Side chains at a nanobody interface with a DUF4116 protein

A lysine stood out on the target's helical surface because it could serve a binder in two ways, pairing its charged tip with an acid and lending its hydrocarbon stem to nonpolar packing. The target was a DUF4116 domain-containing protein from Clostridioides difficile, and the binder was a 125-residue nanobody. Every structure and outcome here came from prediction, with nothing measured in a laboratory.

Target sequence: MLREDIDIDWIKEHPWDLKDAKVQTYEMCIESIKKDGLFLKDIRWDELDFNKEQINNLCLIAVKENGLALEYVKKQTEEICILAIKDSSYSFKYVKEQTPKICSIAVKEDIGALKYVENQTP

Starting nanobody: QVQLVESGGGSVQAGGSLRLSCAASGYTSDDITFGWFRQAPGKEREGVAALLVIIGNTYYADSVKGRFTVSLDNAKNTVYLQMNSLKPEDTALYYCAAKLDFLPGYLDPESYDYWGQGTQVTVSA

In silico complex, binder last:
Amino acid sequence: MLREDIDIDWIKEHPWDLKDAKVQTYEMCIESIKKDGLFLKDIRWDELDFNKEQINNLCLIAVKENGLALEYVKKQTEEICILAIKDSSYSFKYVKEQTPKICSIAVKEDIGALKYVENQTP
Amino acid sequence: QVQLVESGGGSVQAGGSLRLSCAASGYTSDDITFGWFRQAPGKEREGVAALLVIIGNTYYADSVKGRFTVSLDNAKNTVYLQMNSLKPEDTALYYCAAKLDFLPGYLDPESYDYWGQGTQVTVSA
């Protein structure tokens, strides 16, 4: 059940409650993901009128806080992927488009990333 | 609080090279983005190059790709713009700029909060 009493002041103290908020404002989303980037998964994108820039900014902030949030990013940019990998090398397994630059950075962070490279070349 | 001081401008013949320097101070975080901008007489200020410090990405206007390189010397807190194969159309007042975030808008002057006073670059035919 979505709660109408969850506002920005509530989210600042209880960032995990974003999923239960009746209204998710851009500011509330920002405050929640700053505390835990994985709360990106709780944003109800289809109900919101965020523009492309706002969506991209939320994803960047989320993966900077927690690179594993990359799993929940629908439109991955190079910046989002690199920032995610630098935070957590394990996030490389969620990269949808493995460019040579992204692969190189991932392997530099953790040689074990090689097992997730789809088109390895010597 | 961020302070930016450009230097290295001057006059060169077409095909020549110049290196601009921007001494930066008053910041403490990798969340800073540096940009180089230019304004030719009668034109609007335009983005030339940018450096997203936190991940090391660089961005260039199409008109300068392959000729200009932006870099940072962390030890000296100095941002450089290496300008090669200069053309008369590169003649402009060049500005160093900074913003205290890592978000997009890297070549958009409206996204930047701190500005240097500018250094003149003149390229003769």
């Amino acid at each position: 059940m979505l709660r109408e009493d969850i506002d920005i002041d509530w989210i600042k103290e209880h960032p995990w409650d974003l999923k239960d908020a009746k209204v998710q404002t851009y500011e509330m989303c920002i405050e929640s993901i700053k505390k835990d980037g994985l709360f990106l998964k709780d944003i109800r994108w289809d109900e919101l009128d965020f523009n492309k820039e706002q969506i991209n900014n939320l994803c960047l902030i989320a993966v900077k806080e927690n690179g594993l949030a990359l799993e929940y990013v629908k439109k991955q940019t190079e910046e989002i992927c690199i920032l995610a990998i630098k935070d957590s090398s394990y996030s490389f397994k969620y990269v949808k488009e493995q460019t040579p630059k992204i692969c190189s950075i991932a392997v530099k962070e953790d040689i074990g990333a090689l097992k997730y490279v789809e088109n390895q070349t010597p | 609080q961020v302070q930016l001081v450009e230097s290295g401008g001057g006059s060169v013949q077409a095909g020549g090279s110049l290196r601009l320097s921007c001494a930066a101070s008053g910041y403490t975080s990798d969340d800073i983005t540096f940009g180089w901008f230019r304004q030719a007489p009668g034109k609007e200020r335009e983005g030339v190059a940018a450096l997203l410090v936190i991940i090391g990405n660089t961005y260039y206007a199409d008109s300068v790709k392959g000729r200009f390189t932006v870099s940072l010397d962390n030890a000296k807190n100095t941002v450089y713009l290496q300008m090669n194969s200069l053309k008369p159309e590169d003649t402009a007042l060049y500005y160093c700029a900074a913003k205290l975030d890592f978000l997009p808008g890297y070549l958009d002057p409206e996204s930047y909060d701190y500005w240097g006073q500018g250094t003149q670059v003149t390229v003769s035919a």

Residues were numbered sequentially along each chain, without an antibody numbering scheme. The lysine was target K64, set beside a nonpolar patch formed by L60, I61, I82 and L83. All three binding loops of the nanobody, CDR1, CDR2 and CDR3, reached this surface. Each candidate carried one replacement in the best design so far, initially the starting nanobody.

The first candidate changed D to L at position 31 in CDR1, and the computed outcome was strongly negative for binding. Binder D31 had formed a salt bridge with target K64, whereas the leucine variant had no reliable placement on the target. Leucine carries no charge, so losing the ion pair was a likely cause.

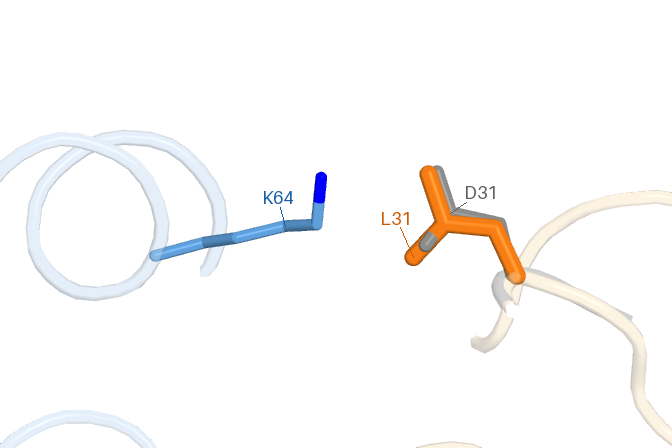
D to L at position 31, overlaid on the earlier pose near K64, with the old side chain gray, the new one orange and target residues blue. These views use one predicted model apiece and draw its polar contacts as dashes; the text follows the consensus of the predictions, so the two can differ.

According to the structural model, L to I at position 103 in CDR3 greatly decreased binding. The leucine had rested against target N57 and L60, but with isoleucine the complex became uncertain. The two are isomers, which suggested that branching next to the backbone spoiled the fit.

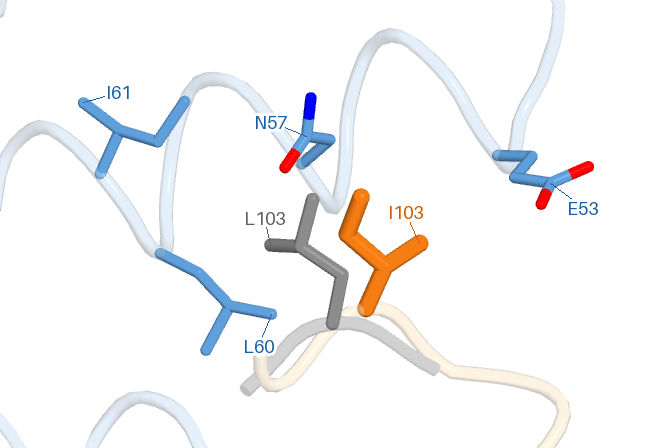
L to I at position 103, with target E53, N57, L60 and I61.

Replacing Y with D at position 106 in CDR3 made the nanobody a far poorer predicted binder. The tyrosine had only grazed target E79, and the variant lacked a convincing pose. Aspartate may have been repelled by that glutamate, or the ring may have supported the loop.

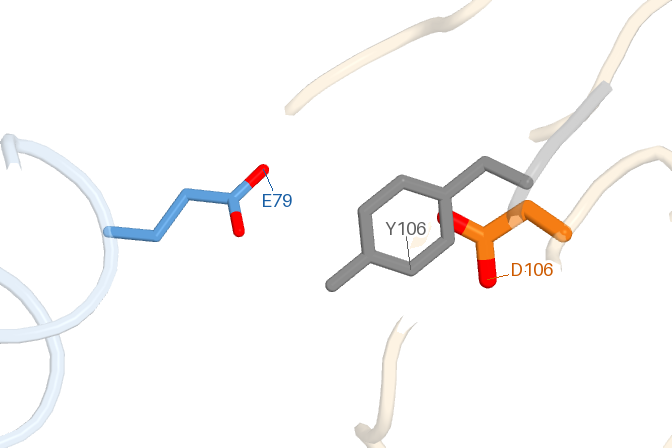
Y to D at position 106, with target E79.

With P to T at position 104 in CDR3, predicted binding surpassed that of the best design so far. Proline had packed against target L60. Threonine instead packed on target E53, hydrogen-bonded to target E53 and N57, and made a backbone hydrogen bond to that asparagine, plausibly helped by the amide hydrogen that proline lacks. Elsewhere, binder L103 reached target I61 and binder Y106 bonded to target E79, while binder N57 lost its hydrogen bond to target E78. T104 was carried forward.

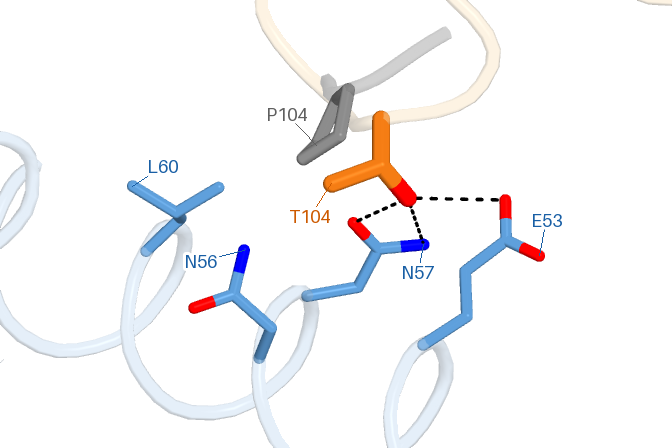
P to T at position 104, with target E53, N56, N57 and L60.

The candidate with S to K at position 111 in CDR3 was expected to bind much more weakly than the best design so far. Serine had made no lasting contact with the target, and the lysine variant could not be placed with confidence. The contacts offered no explanation.

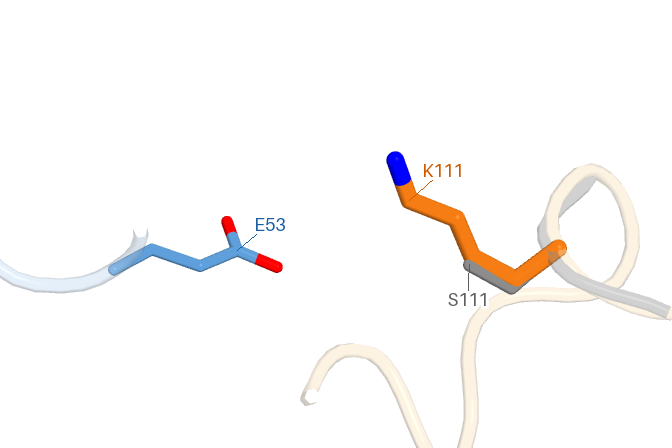
S to K at position 111, overlaid on the earlier pose near target E53.

For F to Y at position 102 in CDR3, the calculation came out heavily against binding. The phenylalanine had nestled among target L60, I61, K64 and L83, and tyrosine left no dependable pose. Its added hydroxyl probably found neither room nor a partner in these largely nonpolar surroundings.

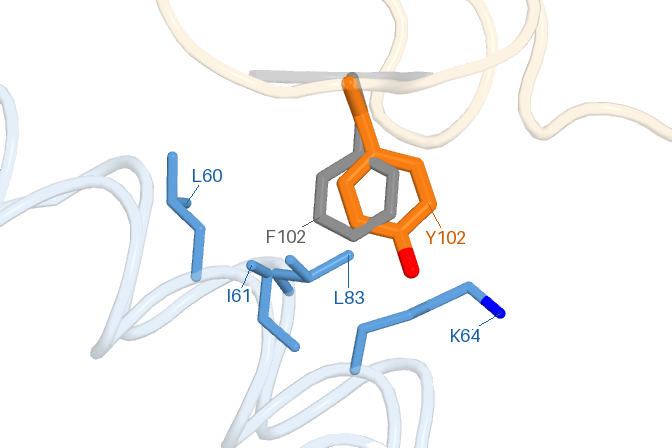
F to Y at position 102, overlaid on the earlier pose among target L60, I61, K64 and L83.

In the model, Y to T at position 106 sharply reduced binding. By now the tyrosine both packed on target E79 and hydrogen-bonded to it, while the threonine variant had no credible placement. Threonine kept a hydroxyl on a much shorter side chain. Together with the aspartate result, this pointed to a need for the ring's reach or bulk.

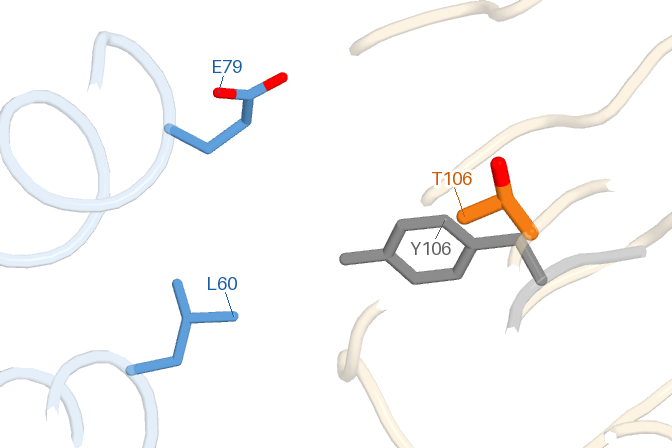
Y to T at position 106, with target L60 and E79.

Relative to the best design so far, D to E at position 31 gave a much poorer predicted binder. The aspartate's salt bridge to target K64 gave way to an uncertain complex, although the charge was preserved. Since leucine had also fared badly, the position seemed to need an acid of the right length.

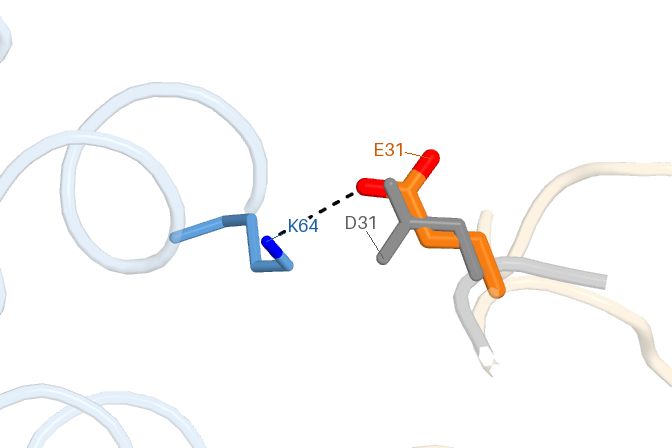
D to E at position 31, with target K64.

Predicted binding after Y to F at position 59 in CDR2 trailed far behind that of the best design so far. The tyrosine had hydrogen-bonded to target E79, and no trustworthy pose emerged with phenylalanine. Only the hydroxyl had been removed, implying that this bond mattered.

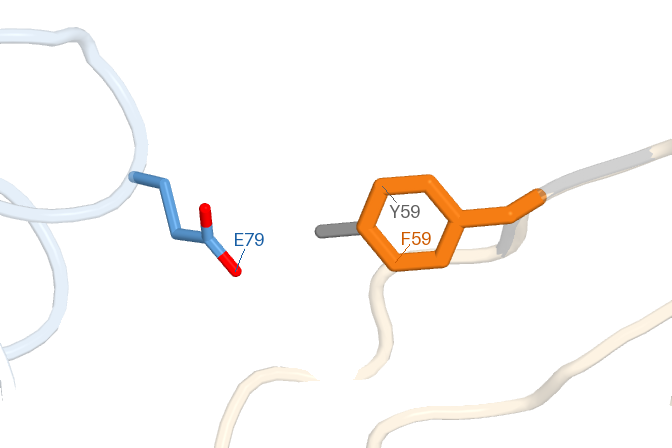
Y to F at position 59, overlaid on the earlier pose near target E79.

With T to I at position 33 in CDR1, the nanobody was expected to bind far more weakly. Threonine had no persistent target contact, yet the variant's placement became unreliable. The contacts did not account for this, though a change in loop shape was possible.

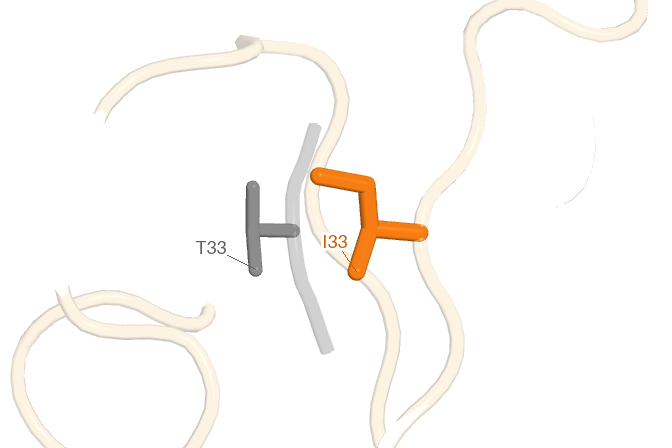
T to I at position 33, with no target residue close enough to be drawn.

The computed effect of T to V at position 104 was positive for binding. Valine, similar in shape, kept the packing on target E53 and the backbone bond to target N57 but gave up threonine's side-chain hydrogen bonds. Binder N57 regained its bond to target E78 and binder Y59 packed on target E79, while binder Y106 lost its bond to E79. Compact shape and an available backbone apparently counted for more than the hydroxyl. V104 was carried forward.

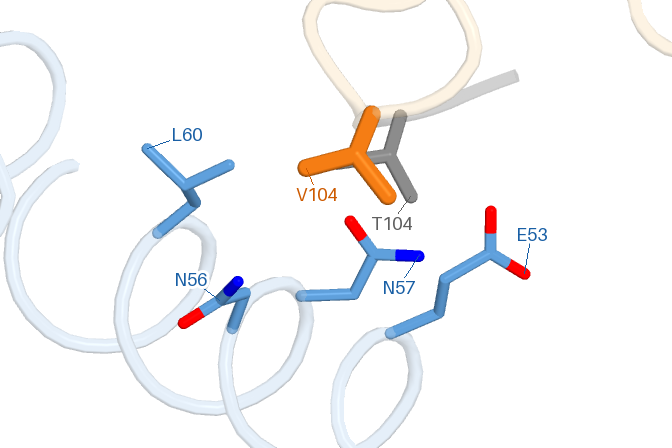
T to V at position 104, with target E53, N56, N57 and L60.

The structural model indicated that I to L at position 55 in CDR2 greatly weakened binding. Isoleucine had fitted against target E79, I82, L83 and K86, whereas leucine yielded no well-supported pose. As at position 103, moving a branch seemed enough to upset the packing.

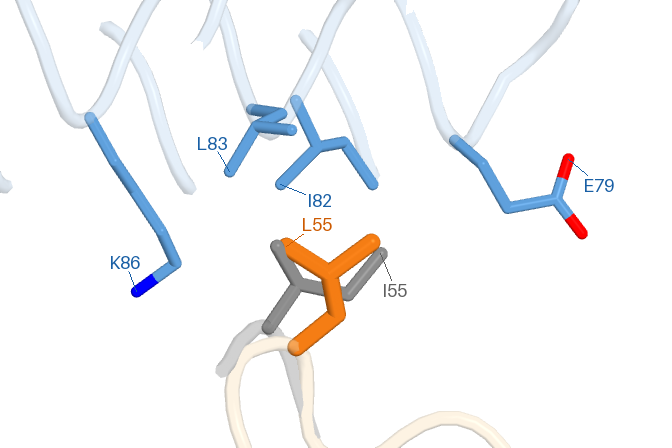
I to L at position 55, with target E79, I82, L83 and K86.

Changing L to T at position 103 made a far worse predicted binder than the best design so far. Leucine now lay against target N57, L60 and I61, and the threonine variant could not be docked convincingly. Being shorter, more polar and branched like isoleucine, threonine was probably a poor match for this patch.

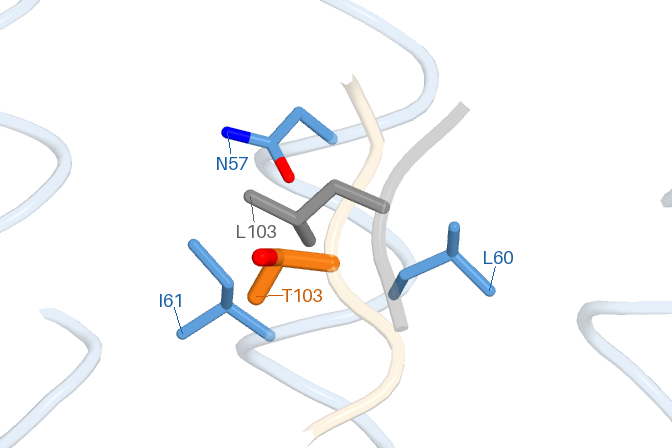
L to T at position 103, with target N57, L60 and I61.

Modelled binding with L to A at position 103 fell well short of the best design so far. Alanine removed most of the side chain that had covered those same target residues, and the pose was again uncertain. The replacements at this position together suggested that both leucine's size and its shape were needed.

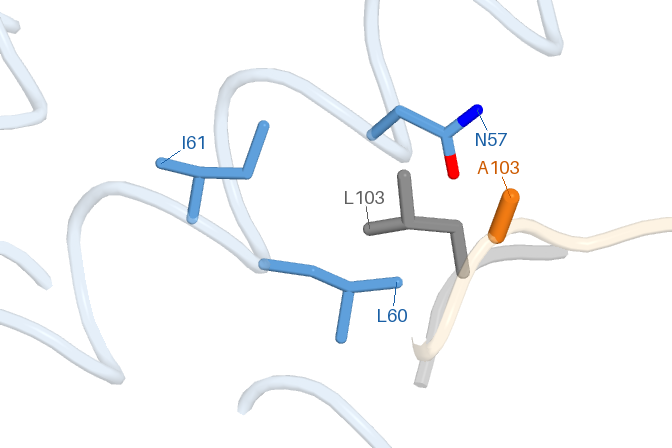
L to A at position 103, overlaid on the earlier pose near target N57, L60 and I61.

The variant with Y to P at position 59 was expected to show much weaker binding. Tyrosine had packed on and hydrogen-bonded to target E79, whereas proline made no sustained contact. Binder N57 picked up a bond to E79, apparently without compensating. Like phenylalanine, proline lacked the hydroxyl, and it may also have strained the backbone.

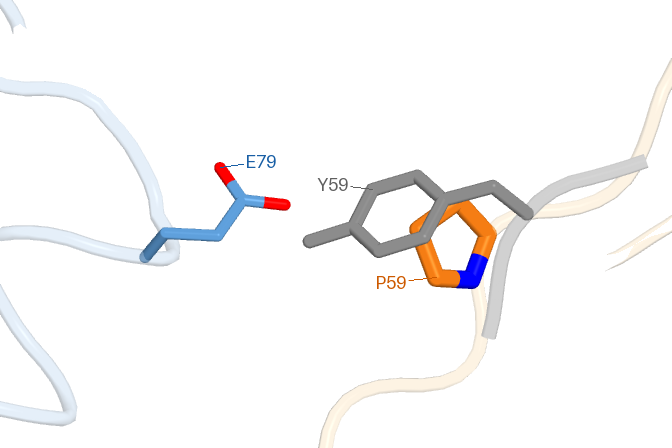
Y to P at position 59, with target E79.

When S to K at position 111 was tried again, now alongside V104, the computed outcome favored binding. Serine had stayed clear of the target, but lysine formed a salt bridge with target E53. The earlier candidate had differed only in having T104, whose hydroxyl engaged that same glutamate. Valine may have left E53 free for the lysine, although variability in the predictions could also have contributed. K111 was carried forward.

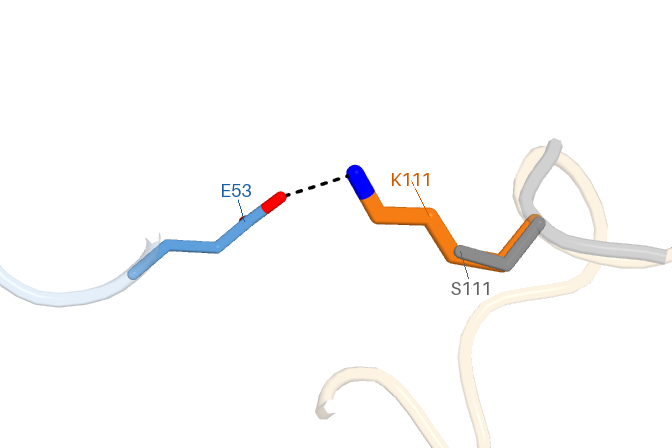
S to K at position 111, with target E53.

According to the model, V to Q at position 104 decreased binding. Glutamine kept the backbone bond to target N57 but packed on target N56 instead of E53, while binder L103 gained contact with target L60. The backbone bond alone therefore seemed insufficient, and the compact branch of valine or threonine appeared to fit better.

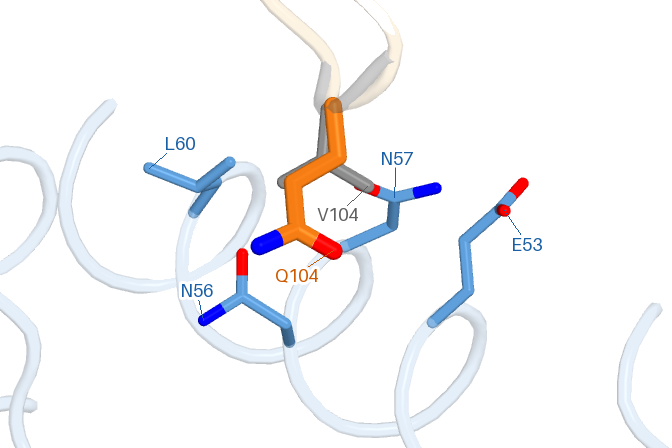
V to Q at position 104, with target E53, N56, N57 and L60.

The best design overall combined P to V at position 104 with S to K at position 111. It was predicted to bind far better than the starting nanobody, with moderate confidence in the interface.

Final nanobody: QVQLVESGGGSVQAGGSLRLSCAASGYTSDDITFGWFRQAPGKEREGVAALLVIIGNTYYADSVKGRFTVSLDNAKNTVYLQMNSLKPEDTALYYCAAKLDFLVGYLDPEKYDYWGQGTQVTVSA

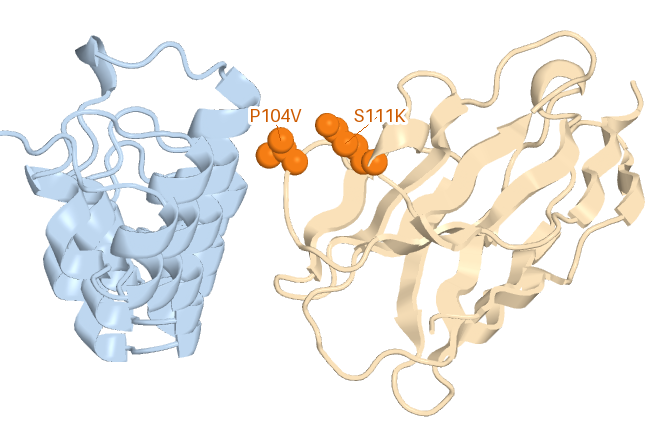
The final complex, with the target pale blue, the binder pale orange and the side chains that differ from the start as orange spheres.

The predictions favored closely fitted nonpolar side chains at the center: binder F102 against target L60, I61, K64 and L83, binder L103 against target N57 and I61, and binder I55 against target E79, I82, L83 and K86. Around them, they favored a short acid at binder position 31 for target K64, a tyrosine hydroxyl at 59 for target E79, and the tyrosine retained at 106. Binder I54, packing on target K64 and L83, and binder N57, bonding to target E78 and K101, also contributed contacts but were never varied.

Near target E53, the predictions favored a small, branched, nonpolar residue at binder position 104, with its backbone bonded to target N57, and lysine at 111 only in combination with that valine. They argued against proline or glutamine at 104, isoleucine at 33, a hydroxyl on the ring at 102, and smaller side chains at 103 or 106. Even exchanging leucine with isoleucine in the core, or lengthening the acid at 31, carried a large predicted cost.